The target was the HTH-type transcriptional repressor AseR, from Bacillales.

Target sequence: MFSYSNAEQILKAMGEETRLKIISYLTRDSFCVCELVELLQMSQPSISQHLKRLREVDIVLEERRGKWSFYSLNKKHEFYTLILHLVSMLPAKEENIQSLVVEGKRVLCE

Starting binder sequence: HASGPLGEILQSIYDTAMGIAVRLFLIAQSIHLRILELKEKGGDKKEIEELEKLLKIVIKRTFSTHNFAKEIKKMI

Co-folded model of the target and the binder:
Amino acid sequence: MFSYSNAEQILKAMGEETRLKIISYLTRDSFCVCELVELLQMSQPSISQHLKRLREVDIVLEERRGKWSFYSLNKKHEFYTLILHLVSMLPAKEENIQSLVVEGKRVLCE
Amino acid sequence: HASGPLGEILQSIYDTAMGIAVRLFLIAQSIHLRILELKEKGGDKKEIEELEKLLKIVIKRTFSTHNFAKEIKKMI
């Protein structure tokens, strides 16, 4: 029964356009910072700060893959399924994600 | 930047609006969980459809209320 304080922090973290777009992309795959920079056309410091805020409320997880960190949605989050439903009403363009692929490879975080 | 009596009024509006937004978000979660329960049990499709319509309304009000709170906060 500790959901009210968490709900406020989660709403504050999600109630920003850029962070909603990040979450929307992360429903489709995990991405590194460089890929999110390309998808969102924003500076790396800005993307990193948004990712930090999403990690602080456990919406986003970070995983090392070789020399790179990849970010994904926390499927164990209390509000995970609601977050999926909410974000499904926003556009996440599969064509933008495919632009990260060159000859079958995601090349920005190799 | 507001101070004195105007600042106190703006702070009160912000606190109220933020509280409403958080409560609406929690209501949205409850509706969403009920929908999932009904889908798992093979519940009435018309009931699920009505709850999905309500959930959409509550989610929209949640974020519009939160946006209002953010606008008020800029005045503080």

Every structure and every change in binding described here was computed rather than measured.

The first step, A21N in the binder's first helix, was predicted to be harmless, and the starting design remained the current lead. Alanine and asparagine both only grazed the target's Leu11. That leucine gained contact with the binder's Phe25 and lost it with Phe63 and His66, a reshuffle with no apparent net effect.

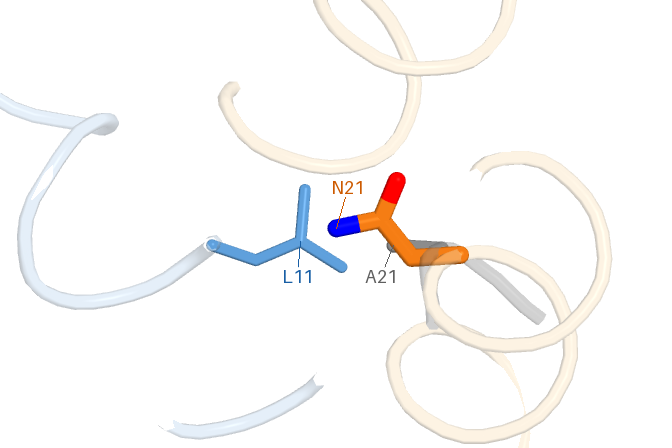
A21N beside the target's Leu11, with the old side chain in gray, the new one in orange and the target residue in blue. Throughout, dashed lines are the polar contacts of just the one model drawn; a bond that most other predictions lack is treated as absent in the text.

T62D, in the second helix, was predicted to be harmful. The binder's Thr62 had rested against the target's Leu11, and with aspartate there the complex could not be modelled reliably. A likely reason is the cost of stripping water from a carboxylate to place it beside a leucine, which offers no compensating charge or hydrogen bond.

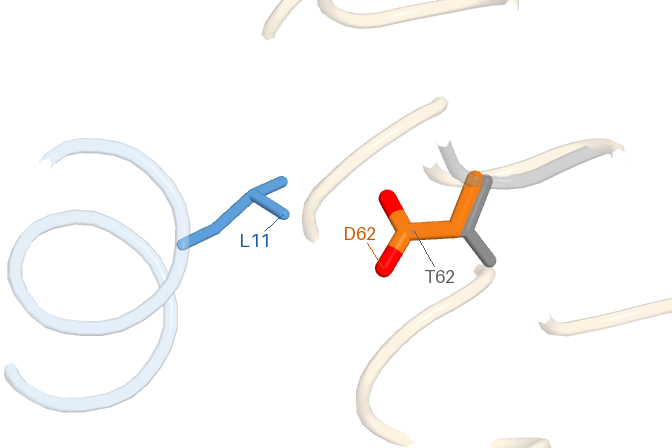
T62D laid onto the earlier design's pose, with the target's Leu11.

The prediction for L36D, in the first helix, was also harmful. Leucine had lain against the target's Thr81, while the aspartate variant had no dependable placement on the target. A negative charge may be unwelcome at this spot, but there were no trustworthy new contacts to confirm that.

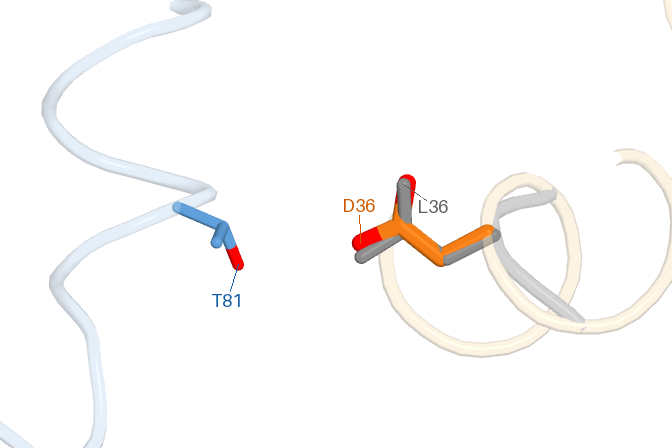
L36D superimposed on the earlier design's pose, next to the target's Thr81.

H32F came out as harmful in the prediction. His32, on the binder's first helix, had touched the target's Thr81, Leu82 and His85, hydrogen bonding to the Thr81 side chain and to the backbone of Thr81 and Leu82. Phenylalanine left the binding mode uncertain. It is bulkier and cannot make those bonds, and this step alone could not separate the two explanations.

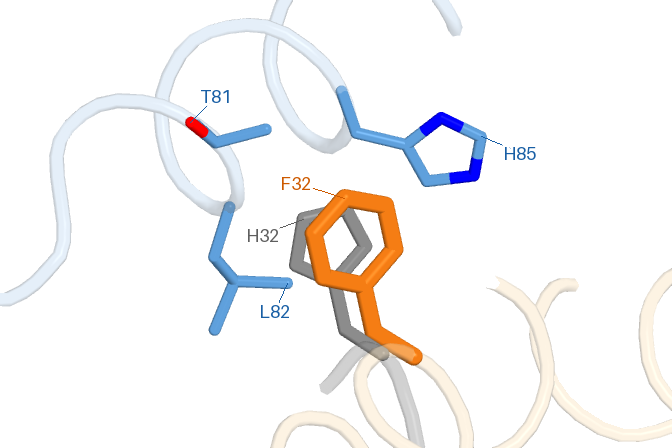
H32F with the target's Thr81, Leu82 and His85.

Tyrosine at the same position, H32Y, was likewise predicted to be harmful. Again, the histidine's contacts gave way to a complex too uncertain to interpret. Adding a hydroxyl did not rescue the larger ring, which suggested that the space beside the target's Thr81 and Leu82 was limited.

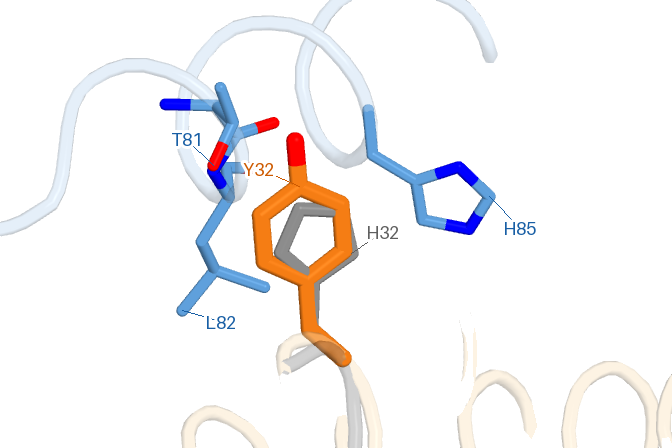
H32Y overlaid on the earlier design's pose, with the target's Thr81, Leu82 and His85.

Next came F25A, predicted to be harmful. Phe25 had reached from the binder's first helix into a hydrophobic cluster formed by the target's Ile10, Phe79 and Leu82. With alanine, no convincing arrangement of the two proteins emerged. Cutting the side chain back to a methyl group probably left that space unfilled.

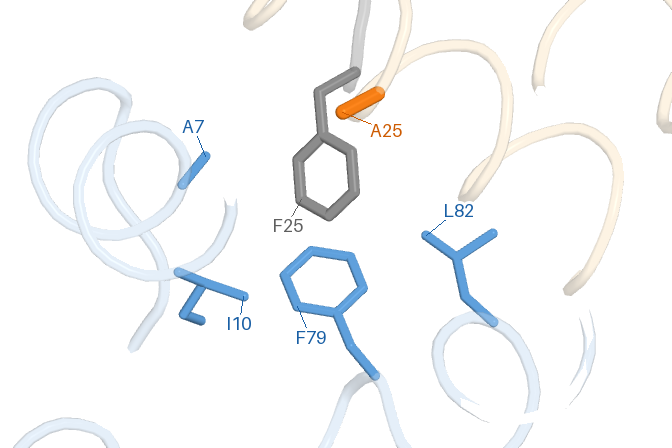
F25A among the target's Ala7, Ile10, Phe79 and Leu82.

H66Y, in the second helix, was predicted to be very helpful and became the current lead. Histidine had touched the target's Leu11 and Gly15; tyrosine kept both and also reached Lys12. Elsewhere, the binder's Phe25 picked up the target's Met14. Glycine leaves room for a ring to lie close to the backbone, and lysine has a long nonpolar stem, so the larger aromatic plausibly covered this surface better. Tyr66 was carried forward.

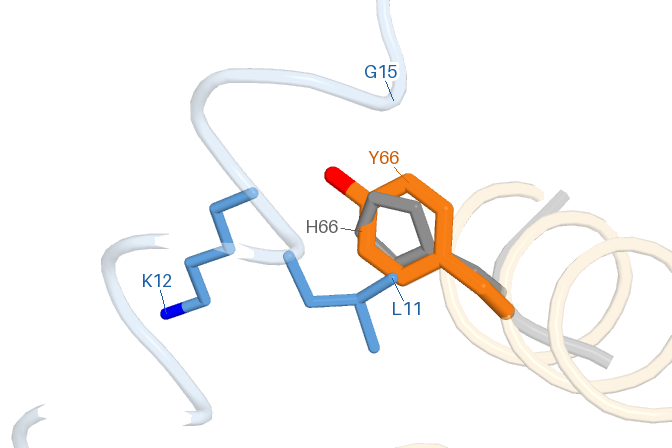
H66Y against the target's Leu11, Lys12 and Gly15.

On that new background, E49K was predicted to be harmless but offered no gain, so it was not kept. Neither glutamate nor lysine at this second-helix position made a lasting contact with the target, which probably explains why even a charge reversal made little difference.

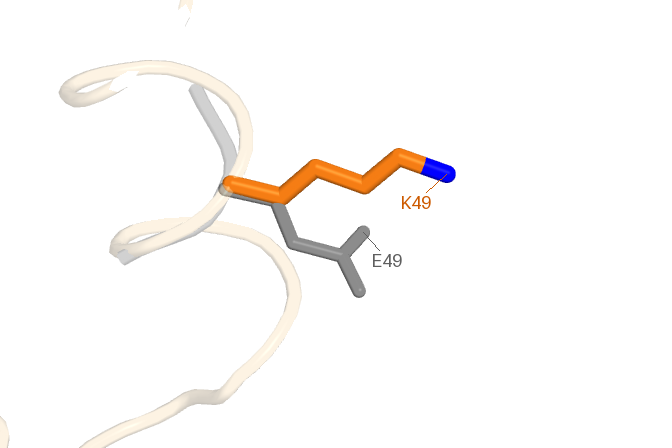
E49K, with no target residue near enough to be drawn.

I20D was another substitution predicted to be harmless, and the current lead stayed as it was. This first-helix position did not engage the target consistently either before or after. Compared with binder positions 62 and 36, it suggested that aspartate was easier to accommodate away from the interface.

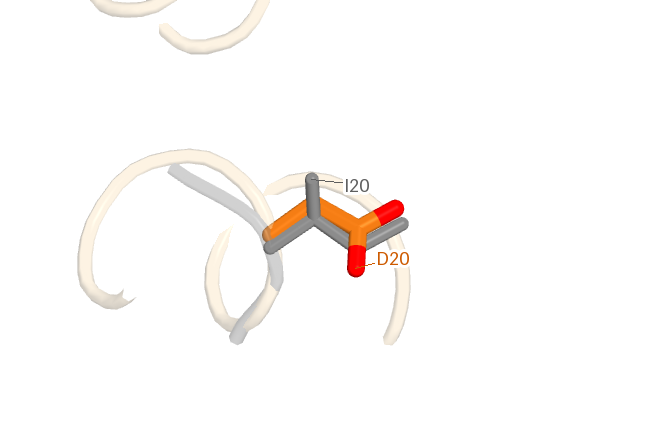
I20D, with no target residue within drawing range.

F25Y was predicted to be very harmful. The tyrosine still met the target's Ile10, Phe79 and Leu82 but lost Met14, while the binder's Leu26 gained a contact with the target's Tyr4. The only chemical addition was a hydroxyl, and the likeliest reading is that this hydrophobic pocket had neither room nor a hydrogen-bond partner for it. A substitution that looks conservative can be costly in an enclosed site.

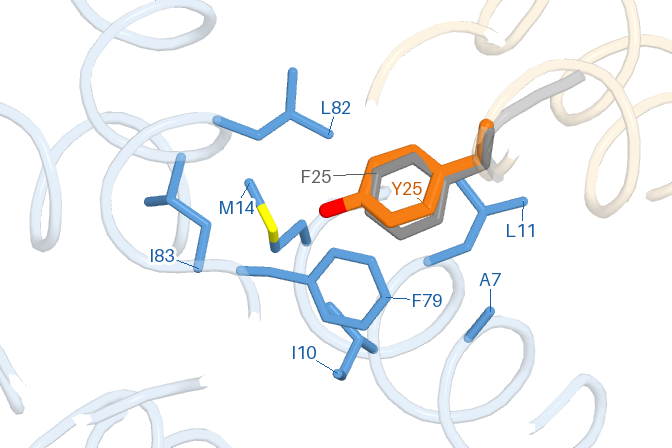
F25Y surrounded by the target's Ala7, Ile10, Leu11, Met14, Phe79, Leu82 and Ile83.

With L36P, the predicted effect was harmless, and the substitution was not adopted. Proline gave up the leucine's steady contact with the target's Thr81, so that contact seemed dispensable. The earlier trouble with aspartate, although on a different background, therefore more likely came from its charge than from losing leucine. Proline usually disturbs a helix, and the contacts did not explain why it was tolerated.

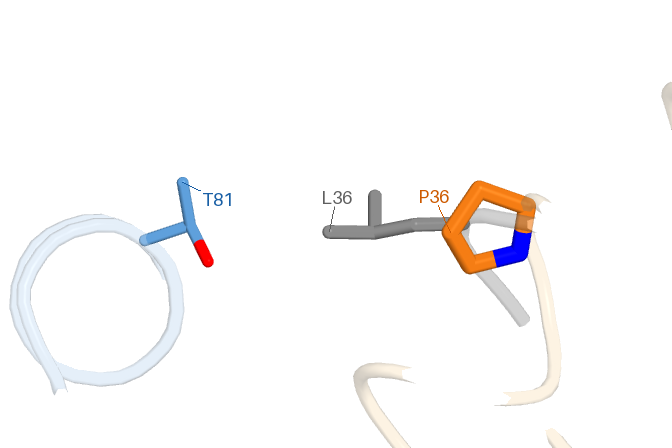
L36P near the target's Thr81.

I59L, in the second helix, was computed to be harmless too, and isoleucine stayed. It had touched the target's Leu86 and Met89, whereas leucine touched Leu82 and Met89. Trading one nonpolar neighbour for another apparently left the packing about as good as before.

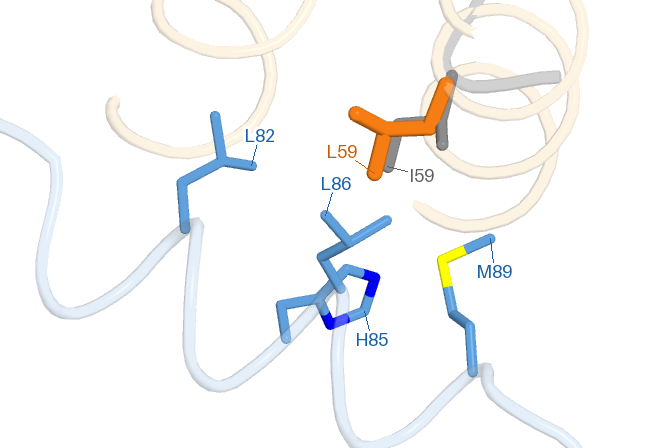
I59L with the target's Leu82, His85, Leu86 and Met89.

One turn along that helix, F63I was predicted to be harmful. Phenylalanine had spanned the target's Leu11 and Leu86, but isoleucine merely brushed Leu86. The binder's Ala28 gained contact with the target's Leu82, yet other links went: binder Met18 to target Glu8, binder Phe25 to target Met14, and the hydrogen bond from binder His32 to the target's Leu82 backbone. The shorter, branched side chain probably could not bridge the gap and changed how the binder sat.

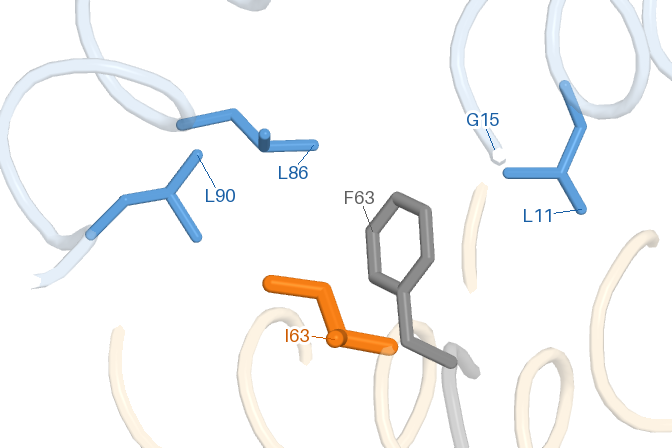
F63I with the target's Leu11, Gly15, Leu86 and Leu90.

The prediction for F25K was strongly harmful. Where phenylalanine had nestled among the target's Ile10, Met14, Phe79 and Leu82, lysine produced no credible bound structure. Burying a charge among those side chains would be expensive. Together with the alanine and tyrosine results, this pointed to a pocket needing both bulk and a fully nonpolar occupant.

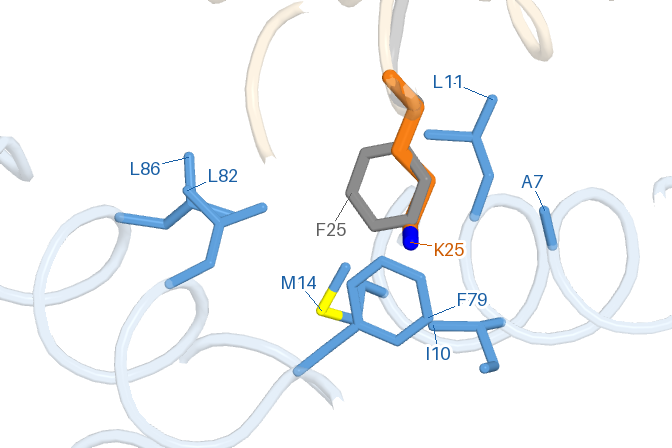
F25K placed on the earlier design's pose, with the target's Ala7, Ile10, Leu11, Met14, Phe79, Leu82 and Leu86.

L55Y, in the second helix, was predicted to be harmful as well. Leucine had leaned on the target's His85. Tyrosine kept that contact and added Leu82, but the binder's Ile59 lost the target's Met89. The ring may have made room for itself at the expense of its neighbour's packing.

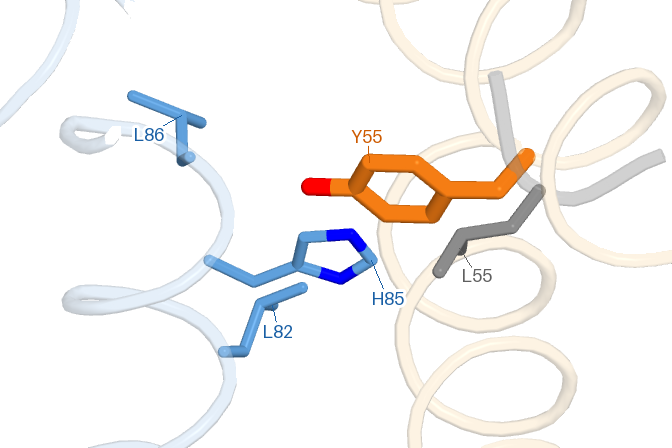
L55Y beside the target's Leu82, His85 and Leu86.

R23K registered as harmless in the prediction and was not carried forward. Arginine, on the first helix, had lain against the target's Tyr4, which lysine only skimmed. The positive charge was preserved, and the closer contact seemed to contribute little.

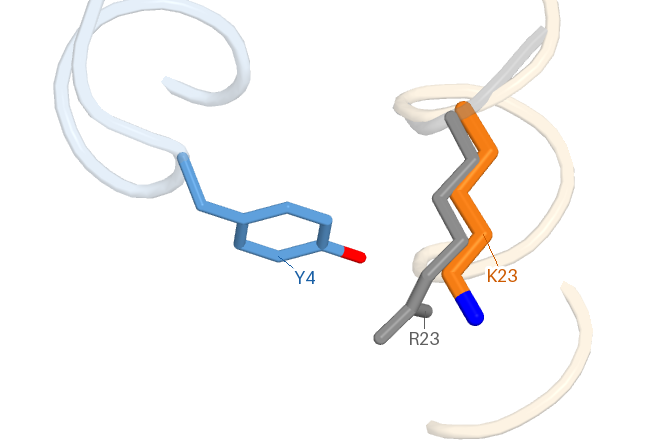
R23K next to the target's Tyr4.

For M18D, in the first helix, the predicted effect was harmful. Methionine had packed against the target's Glu8 and Lys12. Aspartate formed a salt bridge with Lys12, but also brought its negative charge close to Glu8. That repulsion, along with the loss of methionine's packing, probably outweighed the new ion pair.

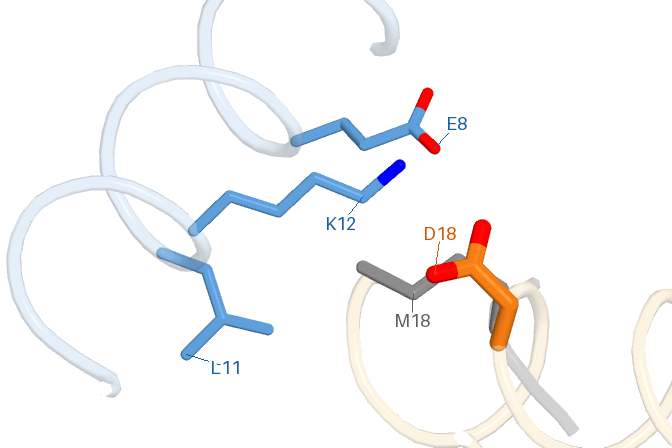
M18D with the target's Glu8, Leu11 and Lys12.

L26Y, also in the first helix, was predicted to be harmful. Leucine had touched the target's Phe2 and Ala7. Tyrosine kept those, added Tyr4 and Phe79, and hydrogen bonded to the backbone of Ser3. These gains did not explain the result. One clue was that the binder's Phe25 lost the target's Met14, so the added bulk may have unseated a more valuable neighbour.

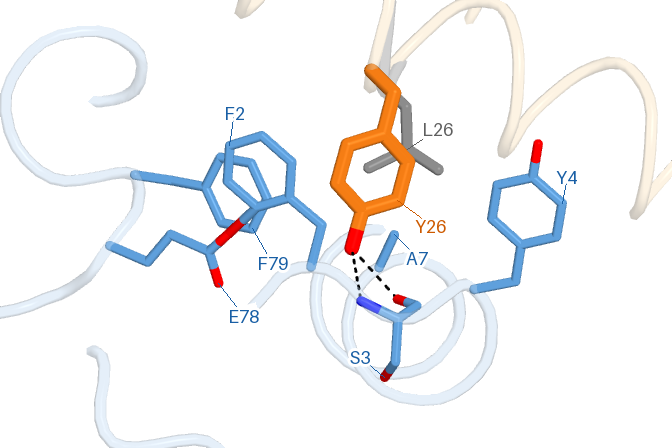
L26Y among the target's Phe2, Ser3, Tyr4, Ala7, Glu78 and Phe79.

H32T was predicted to be helpful and joined Tyr66 in the current lead. Threonine still packed against the target's Thr81 and Leu82, but gave up His85 and the histidine's hydrogen bonds. The target's Leu82 gained the binder's Ala28 and Ile59 as partners while losing Gln29, and the binder's Phe25 reached the target's Ala7. A smaller residue may have let the surrounding nonpolar surfaces settle together. That also fitted H32F and H32Y, whose problem now looked more like bulk than missing hydrogen bonds.

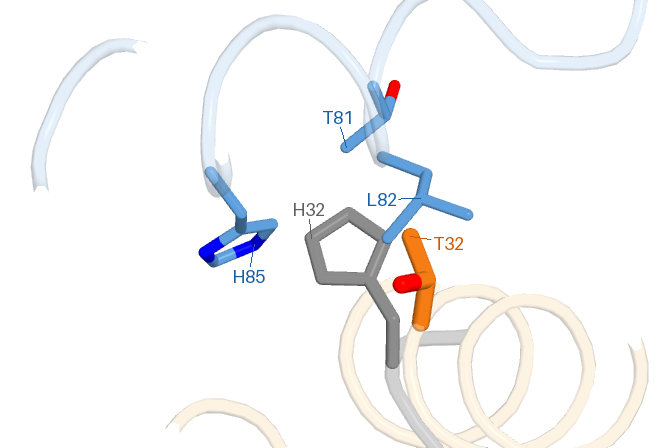
H32T with the target's Thr81, Leu82 and His85.

The best design overall carried H66Y and H32T, and was predicted to bind far better than the starting one.

Final binder sequence: HASGPLGEILQSIYDTAMGIAVRLFLIAQSITLRILELKEKGGDKKEIEELEKLLKIVIKRTFSTYNFAKEIKKMI

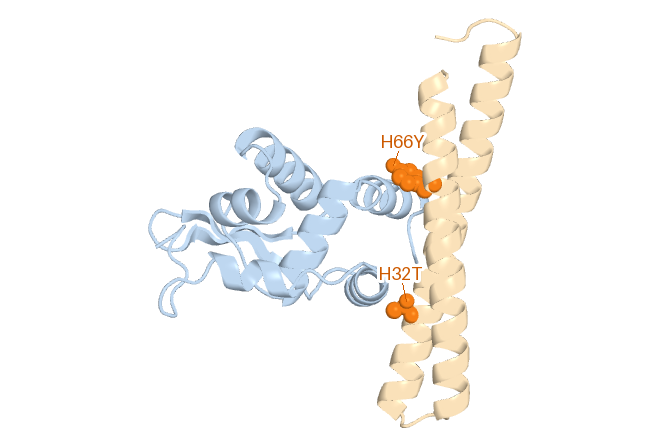
The whole final complex, with the target in pale blue, the binder in pale orange and the side chains introduced by H32T and H66Y as orange spheres.

For this site on AseR, the predictions favored two helices presenting a closely fitted, mostly hydrophobic face. Binder position 25 needed phenylalanine, among the residues tried, for the pocket lined by the target's Ala7, Ile10, Leu11, Met14, Phe79 and Leu82. Phenylalanine was also preferred at binder position 63, between the target's Leu11 and Leu86, and tyrosine at 66, across the target's Leu11, Lys12 and Gly15. Binder position 32, facing the target's Thr81 and Leu82, did best with a compact threonine.

Around those, the predictions favored keeping the binder's Met18, Leu26, Leu55 and Thr62, with either isoleucine or leucine at 59. The binder's Gln29 and Lys70 hydrogen bonded to the target's backbone at Glu78 and Gly15 respectively, though their importance was never tested. Binder positions 20, 21, 23 and 49 each tolerated the one substitution tried.

The changes to avoid in the binder, by these predictions, were shrinking the side chains at 25 or 63, adding a hydroxyl or a charge at 25, placing aspartate at 18, 36 or 62, and putting larger aromatics at 26, 32 or 55. An extra hydrogen bond or salt bridge did not improve predicted binding when nearby packing was lost with it.